The target is the bacterial sporulation initiation inhibitor protein Soj.

Target sequence: MKIVTVSNQKGGVGKSTTAVHLAMALREKGMRVVFVDLDPQANATKTLTVSGSPVALAASALFGVEPFSLAAGDAITLIEADPLMADMERADPAVLANFKKQVATLASEFDFCIIDTPPTLGLRMTAALIVANYVLSPIELEEYSIDGIEKMLKTVFGVKNKWNPDLNFLGMLPNRFNPRSEAQRETLKQLLSKYAHLLIAAKIGIRSSIPEALSEGKPVWHLKKTAAREAAKEFQEAFSIIFEKMGVAE

Starting binder sequence: MKPLNEEELEEKIEEFREFALENMSEKVASIALDFLDNDPEAGVIINFAYVYFGDEDYDEDYDLEDDNISPALLFVLVFVKFLSYKVRKRR

The two are predicted to dock like this:
């Protein structure tokens, strides 16, 4: 089983977009997919519920010791966000060992585990990074200074160096990029000057078809509207690079 | 934009040299071309700048003579000016 942690640096609408589209793309390739929603706002949980993903477990159970049994079906299996996720930041650090053990039990039934993280650099993020084979970081340039991105990179590479040396950082993916925003263009130029080797050579624009598709429980490439074609191309380009880095056949 | 292949990259590099020498001050061109020739990140920056900025006119008024601009950032700014020039030429 390959574990992909989607590291989010900022909260808000659309932060789970990349994680949900990645899970749907892998499921369309015939992979058995489990999705773990660690965000108490439950945006990915809501989307995947509308798409018909069966809720198999509450995410808080992965930090406990109670055994569970899951079976992959025809849809993405959902480990849903629950209210206890907000309180998890105050839990005893010993729950990290429980999370690692519980997530490892999924390997018998699933090919991919997608972990969607809250924008908090705390216990839940640390748990997700410790178990990850791959880390993907969608970034929104409006809401980040370079300092915020540098803090996220320090956390990811700190966990890699101390606890998970096999972690592969896939890169930072510009998300909701507005090319008419001077502030966003300036931030992206600065990232290029410092961190080009940590970027993904793709971008996702601000596309109204993306939230529309998610409200229907669909990936954007299932919308028949002409306005969805640009968003679909952007995801296809990004996922072509990501799948190559993960060794997933196209 | 899609990333450049090796042949396309070499072509863009040569066109960029001509653009920098013809359109930038002697100081700015010298710094940008020195970065291009000597910094191992230059090729990666070119490809990613092309992917992110190669599709529209993003030319902006920068004080490129500002001594607080790093050579890497100056290279990015001058290359984005080159891409904007190429977009205007196609229109």
């Amino acid at each position: 089983m390959k574990i992909v942690t989607v590291s989010n640096q900022k909260g808000g609408v659309g932060k789970s977009t990349t994680a949900v589209h990645l899970a749907m793309a892998l499921r369309e390739k015939g992979m058995r997919v489990v999705f773990v929603d660690l965000d108490p706002q439950a945006n990915a949980t809501k989307t995947l519920t509308v798409s018909g993903s069966p809720v198999a477990l509450a995410a808080s159970a992965l930090f406990g010791v109670e055994p569970f049994s899951l079976a992959a079906g025809d849809a993405i299996t959902l480990i849903e966000a629950d209210p206890l996720m907000a309180d998890m930041e105050r839990a005893d650090p010993a729950v990290l060992a429980n999370f690692k053990k519980q997530v490892a039990t999924l390997a018998s039934e699933f090919d991919f585990c997608i972990i969607d993280t809250p924008p908090t650099l705390g216990l839940r993020m640390t748990a997700a990074l410790i178990v990850a084979n791959y880390v993907l970081s969608p970034i929104e340039l409006e809401e980040y200074s370079i300092d915020g991105i540098e803090k996220m990179l320090k956390t990811v590479f700190g966990v890699k160096n101390k606890w998970n040396p096999d972690l592969n950082f896939l890169g930072m993916l510009p998300n909701r990029f507005n090319p008419r925003s001077e502030a966003q263009r300036e931030t992206l130029k600065q990232l290029l000057s410092k961190y080009a080797h940590l970027l993904i050579a793709a971008k996702i624009g601000i596309r109204s078809s993306i939230p529309e598709a998610l409200s229907e429980g669909k990936p954007v490439w299932h919308l028949k509207k002409t306005a969805a074609r640009e968003a679909a191309k952007e995801f296809q380009e990004a996922f072509s690079i990501i799948f190559e880095k993960m060794g997933v056949a196209e | 934009m899609k990333p450049l292949n090796e042949e396309e990259l070499e072509e863009k590099i040569e066109e960029f040299r001509e653009f920098a020498l013809e359109n930038m001050s002697e100081k700015v061109a010298s710094i940008a071309l020195d970065f291009l020739d000597n910094d191992p990140e230059a090729g990666v920056i070119i490809n990613f700048a092309y992917v992110y900025f190669g599709d529209e006119d993003y030319d902006e008024d920068y004080d490129l003579e500002d001594d607080n601009i790093s050579p890497a950032l100056l290279f990015v700014l001058v290359f984005v000016k080159f891409l904007s020039y190429k977009v205007r030429k196609r229109r």

All structures and binding effects described here were predicted by a model, and none should be taken as an experimental result.

The first round put alanine in place of the binder's Ile45, a residue of its third helix that only grazed the target's Leu192 and Ala196. The modelled interface deteriorated sharply, and the swap was dropped. No reliable bound arrangement emerged. Such light contacts do not explain so large a loss, though isoleucine may have been supporting the binder's own packing.

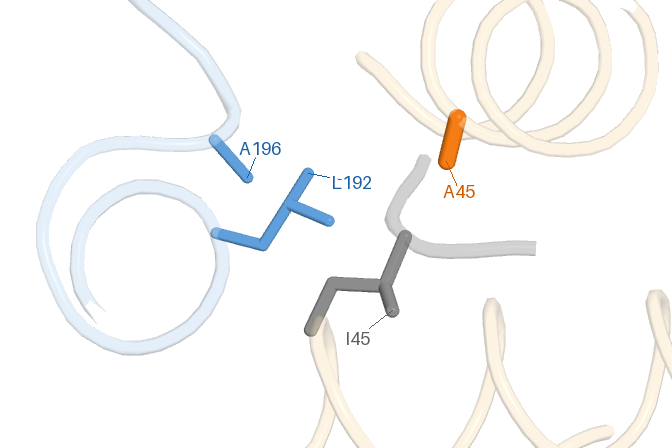
Alanine in place of binder Ile45 near target Leu192 and Ala196, with the old side chain gray, the new one orange and the target's residues blue. These views use one predicted model apiece and draw its polar contacts as dashes; only those that persist from model to model count as bonds in the text.

The second round combined histidine in place of the binder's Phe48 with phenylalanine in place of its Val76. Phe48, in the third helix, had rested against target Leu192, Leu199, Ile200 and Ala201, while Val76, in the fourth, had met target Lys189, Leu192 and Ser193. The result was a large predicted loss, and neither swap was kept. His48 gave up Ile200 but hydrogen-bonded to the target backbone at Ala196 and Leu199, and Phe76 no longer reached Ser193. The binder's Tyr52, Ala72 and Leu73 also lost contacts. A bulky ring at 76 may have pushed the fourth helix away, but the blame could not be assigned to either swap alone.

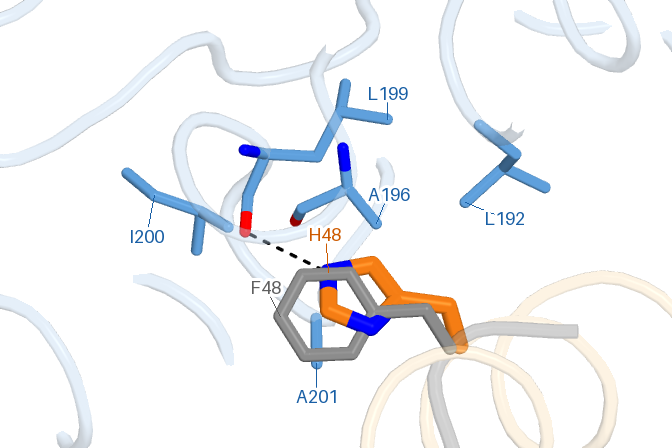
Histidine in place of binder Phe48, with target Leu192, Ala196, Leu199, Ile200 and Ala201.

Next came aspartate in place of Glu41 and glycine in place of Tyr52, both in the binder's third helix. Glu41 had only brushed target Ala196 and His197. Tyr52 had packed against target Pro174, Leu188 and Lys203, and had hydrogen-bonded to Lys203 through its own backbone and to the backbone of Ile200. The pair was predicted to weaken binding greatly and was discarded. The model found no dependable way to seat the binder. Glycine removes the whole ring and tends to destabilize helices, which made it the likelier cause, although the swaps were not tested separately.

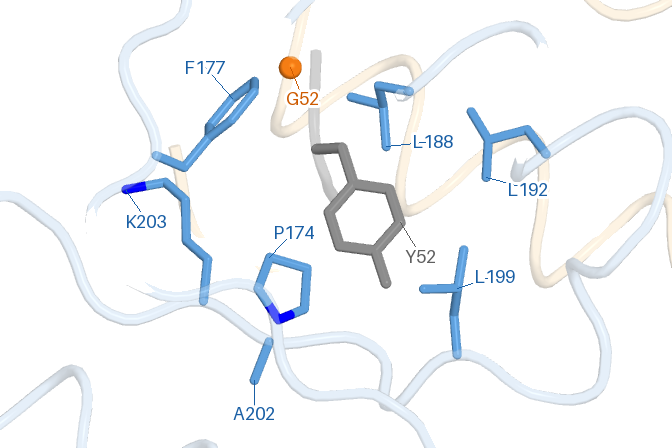
Glycine in place of binder Tyr52, among target residues including Pro174, Leu188, Leu192 and Lys203.

The fourth round tried threonine in place of the binder's Val44, which sat in the third helix against target Ala196. The modelled interface improved, and this design became the parent sequence. Thr44 packed against the same alanine, so the contacts offered no explanation. Threonine has nearly the shape of valine with a hydroxyl replacing one methyl, which may have suited a partly exposed position.

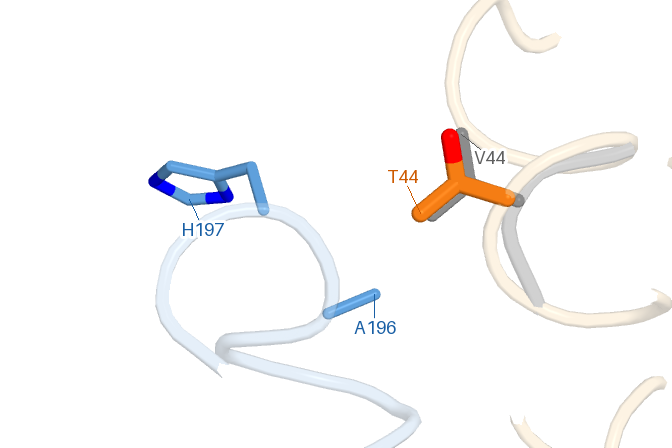
Threonine in place of binder Val44, beside target Ala196 and His197.

The fifth round placed tryptophan at the binder's position 52, where tyrosine lay against target Pro174, Leu188 and Lys203 and hydrogen-bonded with Ile200 and Lys203. This brought a predicted loss, so tyrosine stayed. The larger ring added packing with target Leu192 and Leu199 and a hydrogen bond to the backbone of Ala202, but the original hydrogen bonds disappeared. The site seemed to reward the particular fit and bonding of tyrosine more than extra hydrophobic surface.

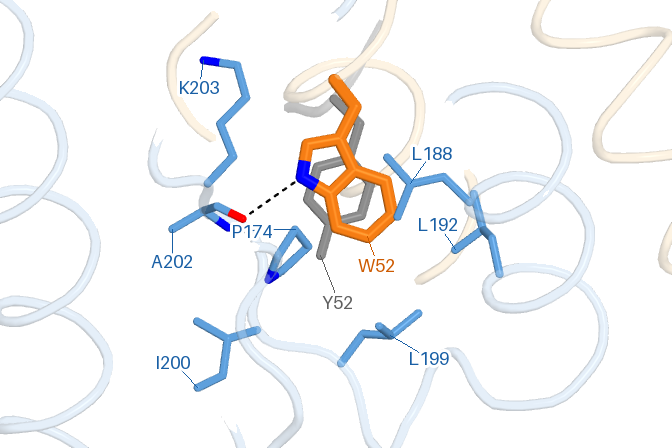
Tryptophan in place of binder Tyr52, with target Pro174, Leu188, Leu192, Leu199, Ile200, Ala202 and Lys203.

Isoleucine in place of the binder's Val51 followed, at a third-helix position that touched Ala201 in a target loop. The swap was predicted to weaken binding and was set aside. Ile51 still touched only Ala201. Its extra carbon found no new partner and may have crowded the loop, but the contacts did not show why it fared worse.

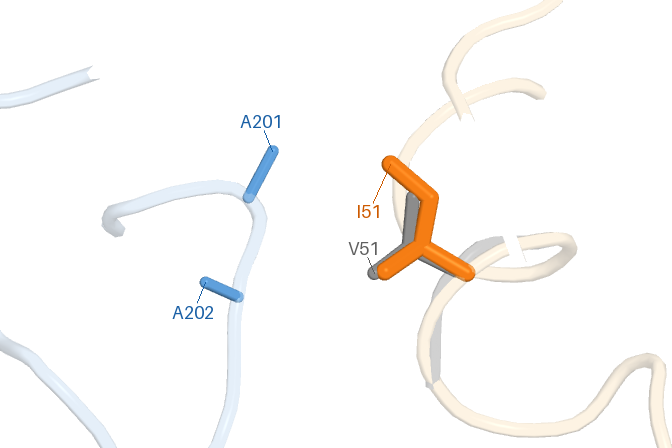
Isoleucine in place of binder Val51, next to target Ala201 and Ala202.

In the seventh round, valine went in place of the binder's Ala72, which faced target Ser193 from the fourth helix. The modelled interface deteriorated, and alanine was retained. Val72 kept the contact with Ser193. Farther away, the backbone of binder Tyr58 gained a hydrogen bond to target Lys189, while binder Phe53 lost its packing on target Arg185. A branched side chain at this close approach may have shifted the binder slightly, and valine is also less suited to a helix than alanine.

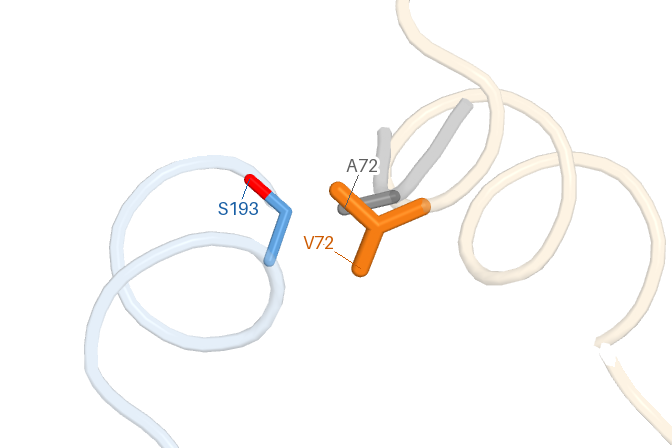
Valine in place of binder Ala72, opposite target Ser193.

The eighth round tested phenylalanine in place of the binder's Leu77, a fourth-helix residue that scarcely reached target Lys189. Predicted binding was essentially unchanged, and the parent sequence stood. Phe77 did pack against Lys189, but more nonpolar contact with this charged part of the target apparently counted for little.

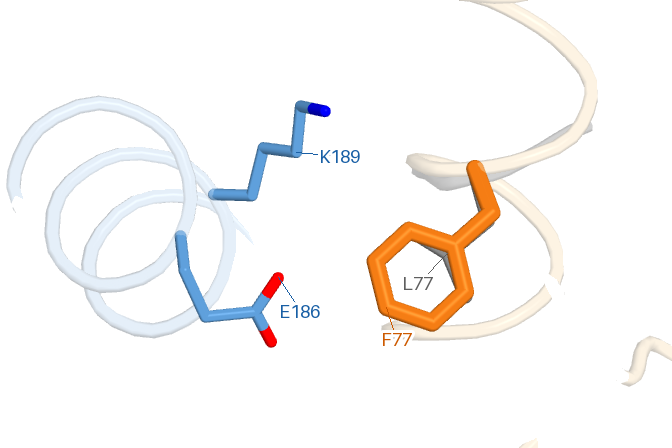
Phenylalanine in place of binder Leu77, near target Glu186 and Lys189.

The ninth round paired aspartate in place of the binder's Glu60 with arginine in place of its Leu77. Glu60, in a loop, had formed salt bridges with target Arg185 and Lys189 but also lay near the like charges of target Glu182 and Glu186. Leu77 had only its faint contact with Lys189. Together the swaps gave a predicted gain, and both entered the parent sequence.

The shorter Asp60 kept the salt bridges and was no longer close to Glu186, though it remained near Glu182. Arg77 formed a salt bridge with Glu186. The binder's Tyr52 also gained packing on target Ala202, and its Leu73 on target Lys189. Better charge matching around Glu186 was a plausible reason, but the share of each swap was unknown.

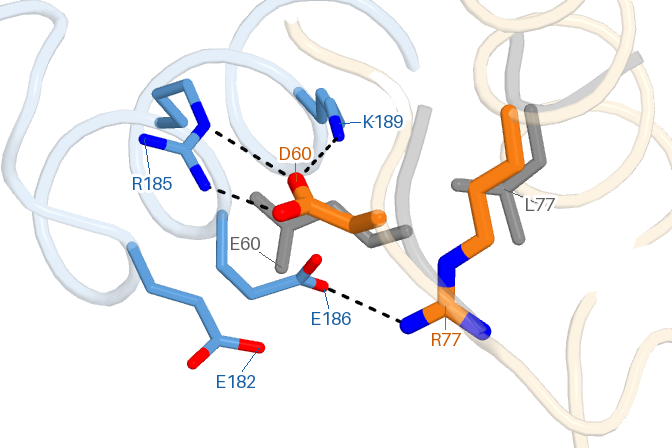
Aspartate in place of binder Glu60 and arginine in place of binder Leu77, with target Glu182, Arg185, Glu186 and Lys189.

Valine in place of Ala49 and tryptophan in place of Phe53 were then tried together in the binder's third helix. Ala49 had lightly touched target Leu192, and Phe53 had lain against target Arg185, Leu188 and Lys189. A large predicted loss followed, and both swaps were left behind. Each new residue kept the partners of the old one, while binder Tyr62 gained packing on target Lys189 and binder Tyr52 lost target Ala202. These small changes did not account for the size of the loss. Either larger side chain might have strained an already snug fit.

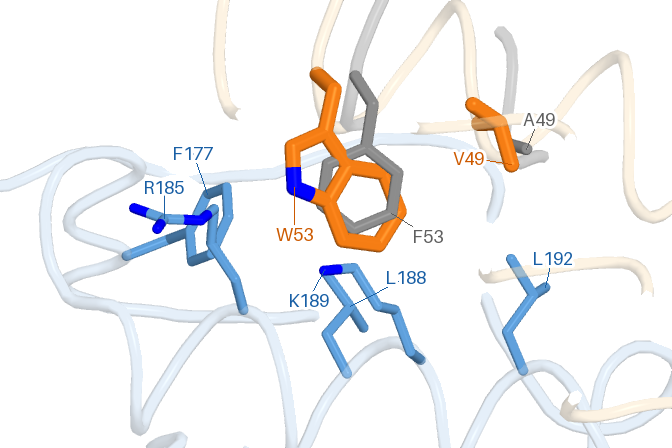
Tryptophan in place of binder Phe53 and valine in place of binder Ala49, with target Phe177, Arg185, Leu188, Lys189 and Leu192.

The eleventh round introduced tyrosine in place of the binder's Leu73, which packed from the fourth helix against target Lys189, Gln190 and Ser193. The modelled interface was about as good as before, so leucine remained. Tyr73 hydrogen-bonded to target Glu186 and kept Lys189 and Gln190, but it lost Ser193, and binder Asp60 now lay near the like charge of Glu186. The gains and costs may have cancelled.

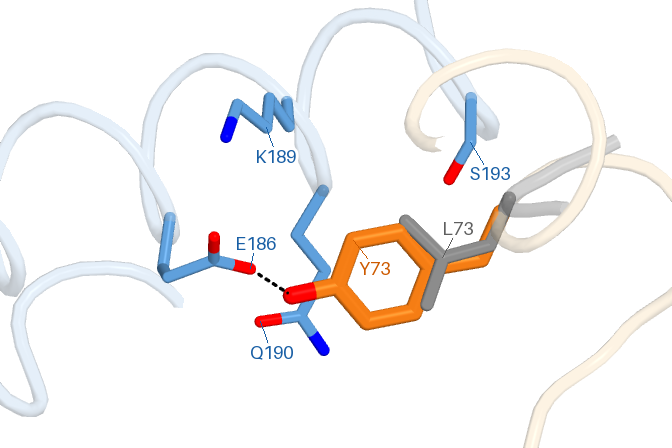
Tyrosine in place of binder Leu73, with target Glu186, Lys189, Gln190 and Ser193.

The twelfth round put asparagine in place of the binder's Phe48, whose ring covered target Leu192, Leu199, Ile200 and Ala201. This swap was predicted to strengthen binding and joined the parent sequence. Asn48 still packed against Leu192 and Ala201, and it hydrogen-bonded to the backbone of Leu199. The binder's Glu41 also gained packing on target His197 and a hydrogen bond to its backbone.

Even a loop of hydrophobic residues has polar backbone groups, and a small amide may have satisfied one while letting the helix settle closer. Histidine had bonded to the same backbone in a design that fared badly, so such a bond was no guarantee, although that design also carried Phe76.

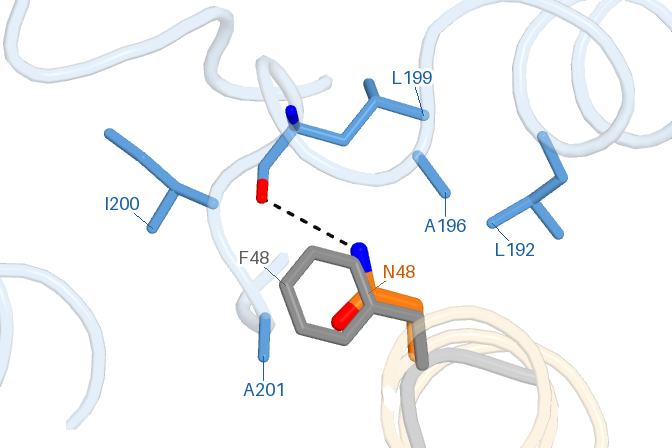
Asparagine in place of binder Phe48, with target Leu192, Ala196, Leu199, Ile200 and Ala201.

The thirteenth round combined leucine in place of the binder's Lys12 with glutamine in place of its Glu41. Lys12, in the first helix, had no lasting contact with the target, whereas Glu41 had its packing and hydrogen bond with target His197. There was no clear predicted gain or loss, and neither swap was adopted. Leu12 likewise made no steady contact, and Gln41 only skimmed target Ala196 and His197. Binder Asp55 gained a salt bridge with target Lys203, while binder Leu73 lost its packing on target Lys189, changes that may have helped even out the result.

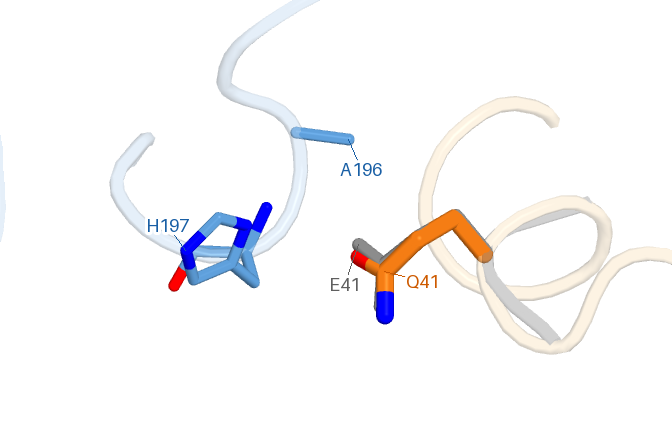
Glutamine in place of binder Glu41, near target Ala196 and His197.

Glutamine in place of the binder's Glu41 was then tested alone, again changing the residue that bonded to the backbone of target His197. Predicted binding stayed level, and glutamate was kept. Gln41 lost the hydrogen bond, while binder Val51 gained packing on target Ala202 and binder Asp55 again paired with target Lys203. The bond to His197 thus appeared to be dispensable, or at least easily offset.

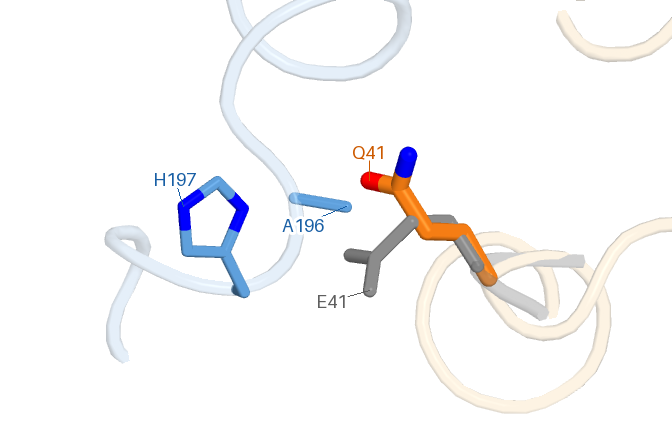
Glutamine in place of binder Glu41 as a single swap, with target Ala196 and His197.

The fifteenth round joined lysine in place of the binder's Glu10 to glutamine in place of its Glu41. Glu10, in the first helix, had no steady target partner, and Glu41 lay against target His197. The modelled interface again held about even, leaving the parent sequence as it was. Lys10 found no partner either, Gln41 just grazed target Lys194, Ala196 and His197, and binder Tyr62 gained packing on target Glu186. Reversing a charge away from the interface seemed to matter little.

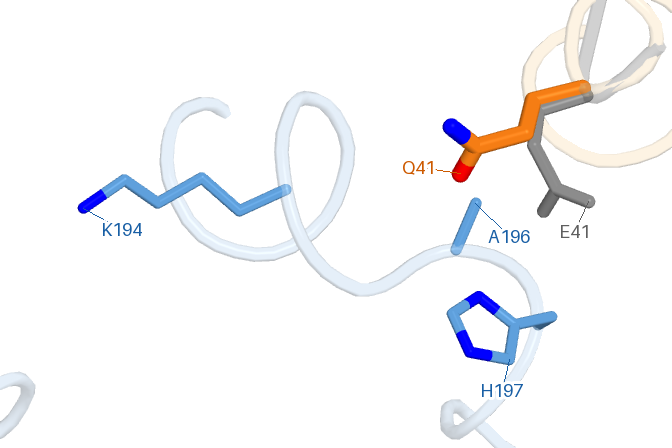
Glutamine in place of binder Glu41, with target Lys194, Ala196 and His197.

The best design overall was the parent sequence reached in the twelfth round. It carried threonine in place of Val44, asparagine in place of Phe48, aspartate in place of Glu60 and arginine in place of Leu77. Its interface was modelled with confidence and represented a large predicted gain over the start.

Final binder sequence: MKPLNEEELEEKIEEFREFALENMSEKVASIALDFLDNDPEAGTIINNAYVYFGDEDYDDDYDLEDDNISPALLFVRVFVKFLSYKVRKRR

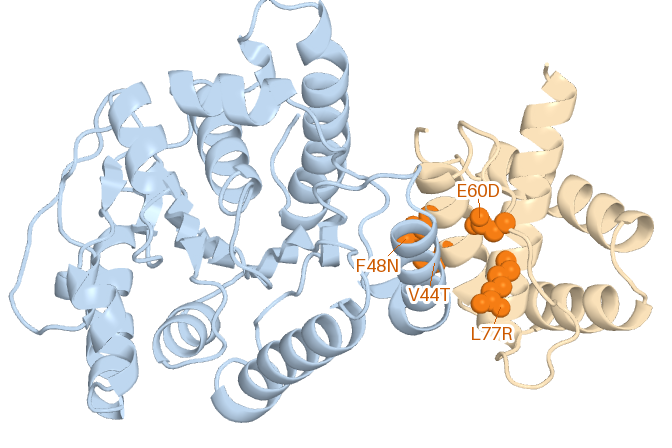
The whole final complex, with the target pale blue, the binder pale orange and the side chains that differ from the start as orange spheres.

The predictions favored a binder whose third helix fitted closely against the target's Leu188, Leu192 and Ala196 and the loop from Leu199 to Lys203. On that helix they favored threonine at 44, isoleucine at 45, a small amide at 48 to meet the loop's backbone, valine at 51, and tyrosine at 52 for both packing and hydrogen bonds. Phenylalanine at 53 and Tyr58 in the binder's loop covered target Arg185, while the binder's Ala72, Leu73, Val76 and Val80 lined the target helix from Lys189 to Ser193. At the charged end of the site, the favored pairing was a short acid at binder position 60 for target Arg185 and Lys189, together with arginine at 77 for target Glu186. Binder position 41 tolerated glutamine, and 73 tolerated tyrosine.

The predictions argued against trimming the binder's Ile45 to alanine and against enlarging its Val51, Tyr52 or Ala72. Glycine at 52, phenylalanine at 76 and added bulk at 49 or 53 were also suspect, though each was seen only alongside another swap. In these models, matching the target's charges and backbone groups served better than adding hydrophobic bulk.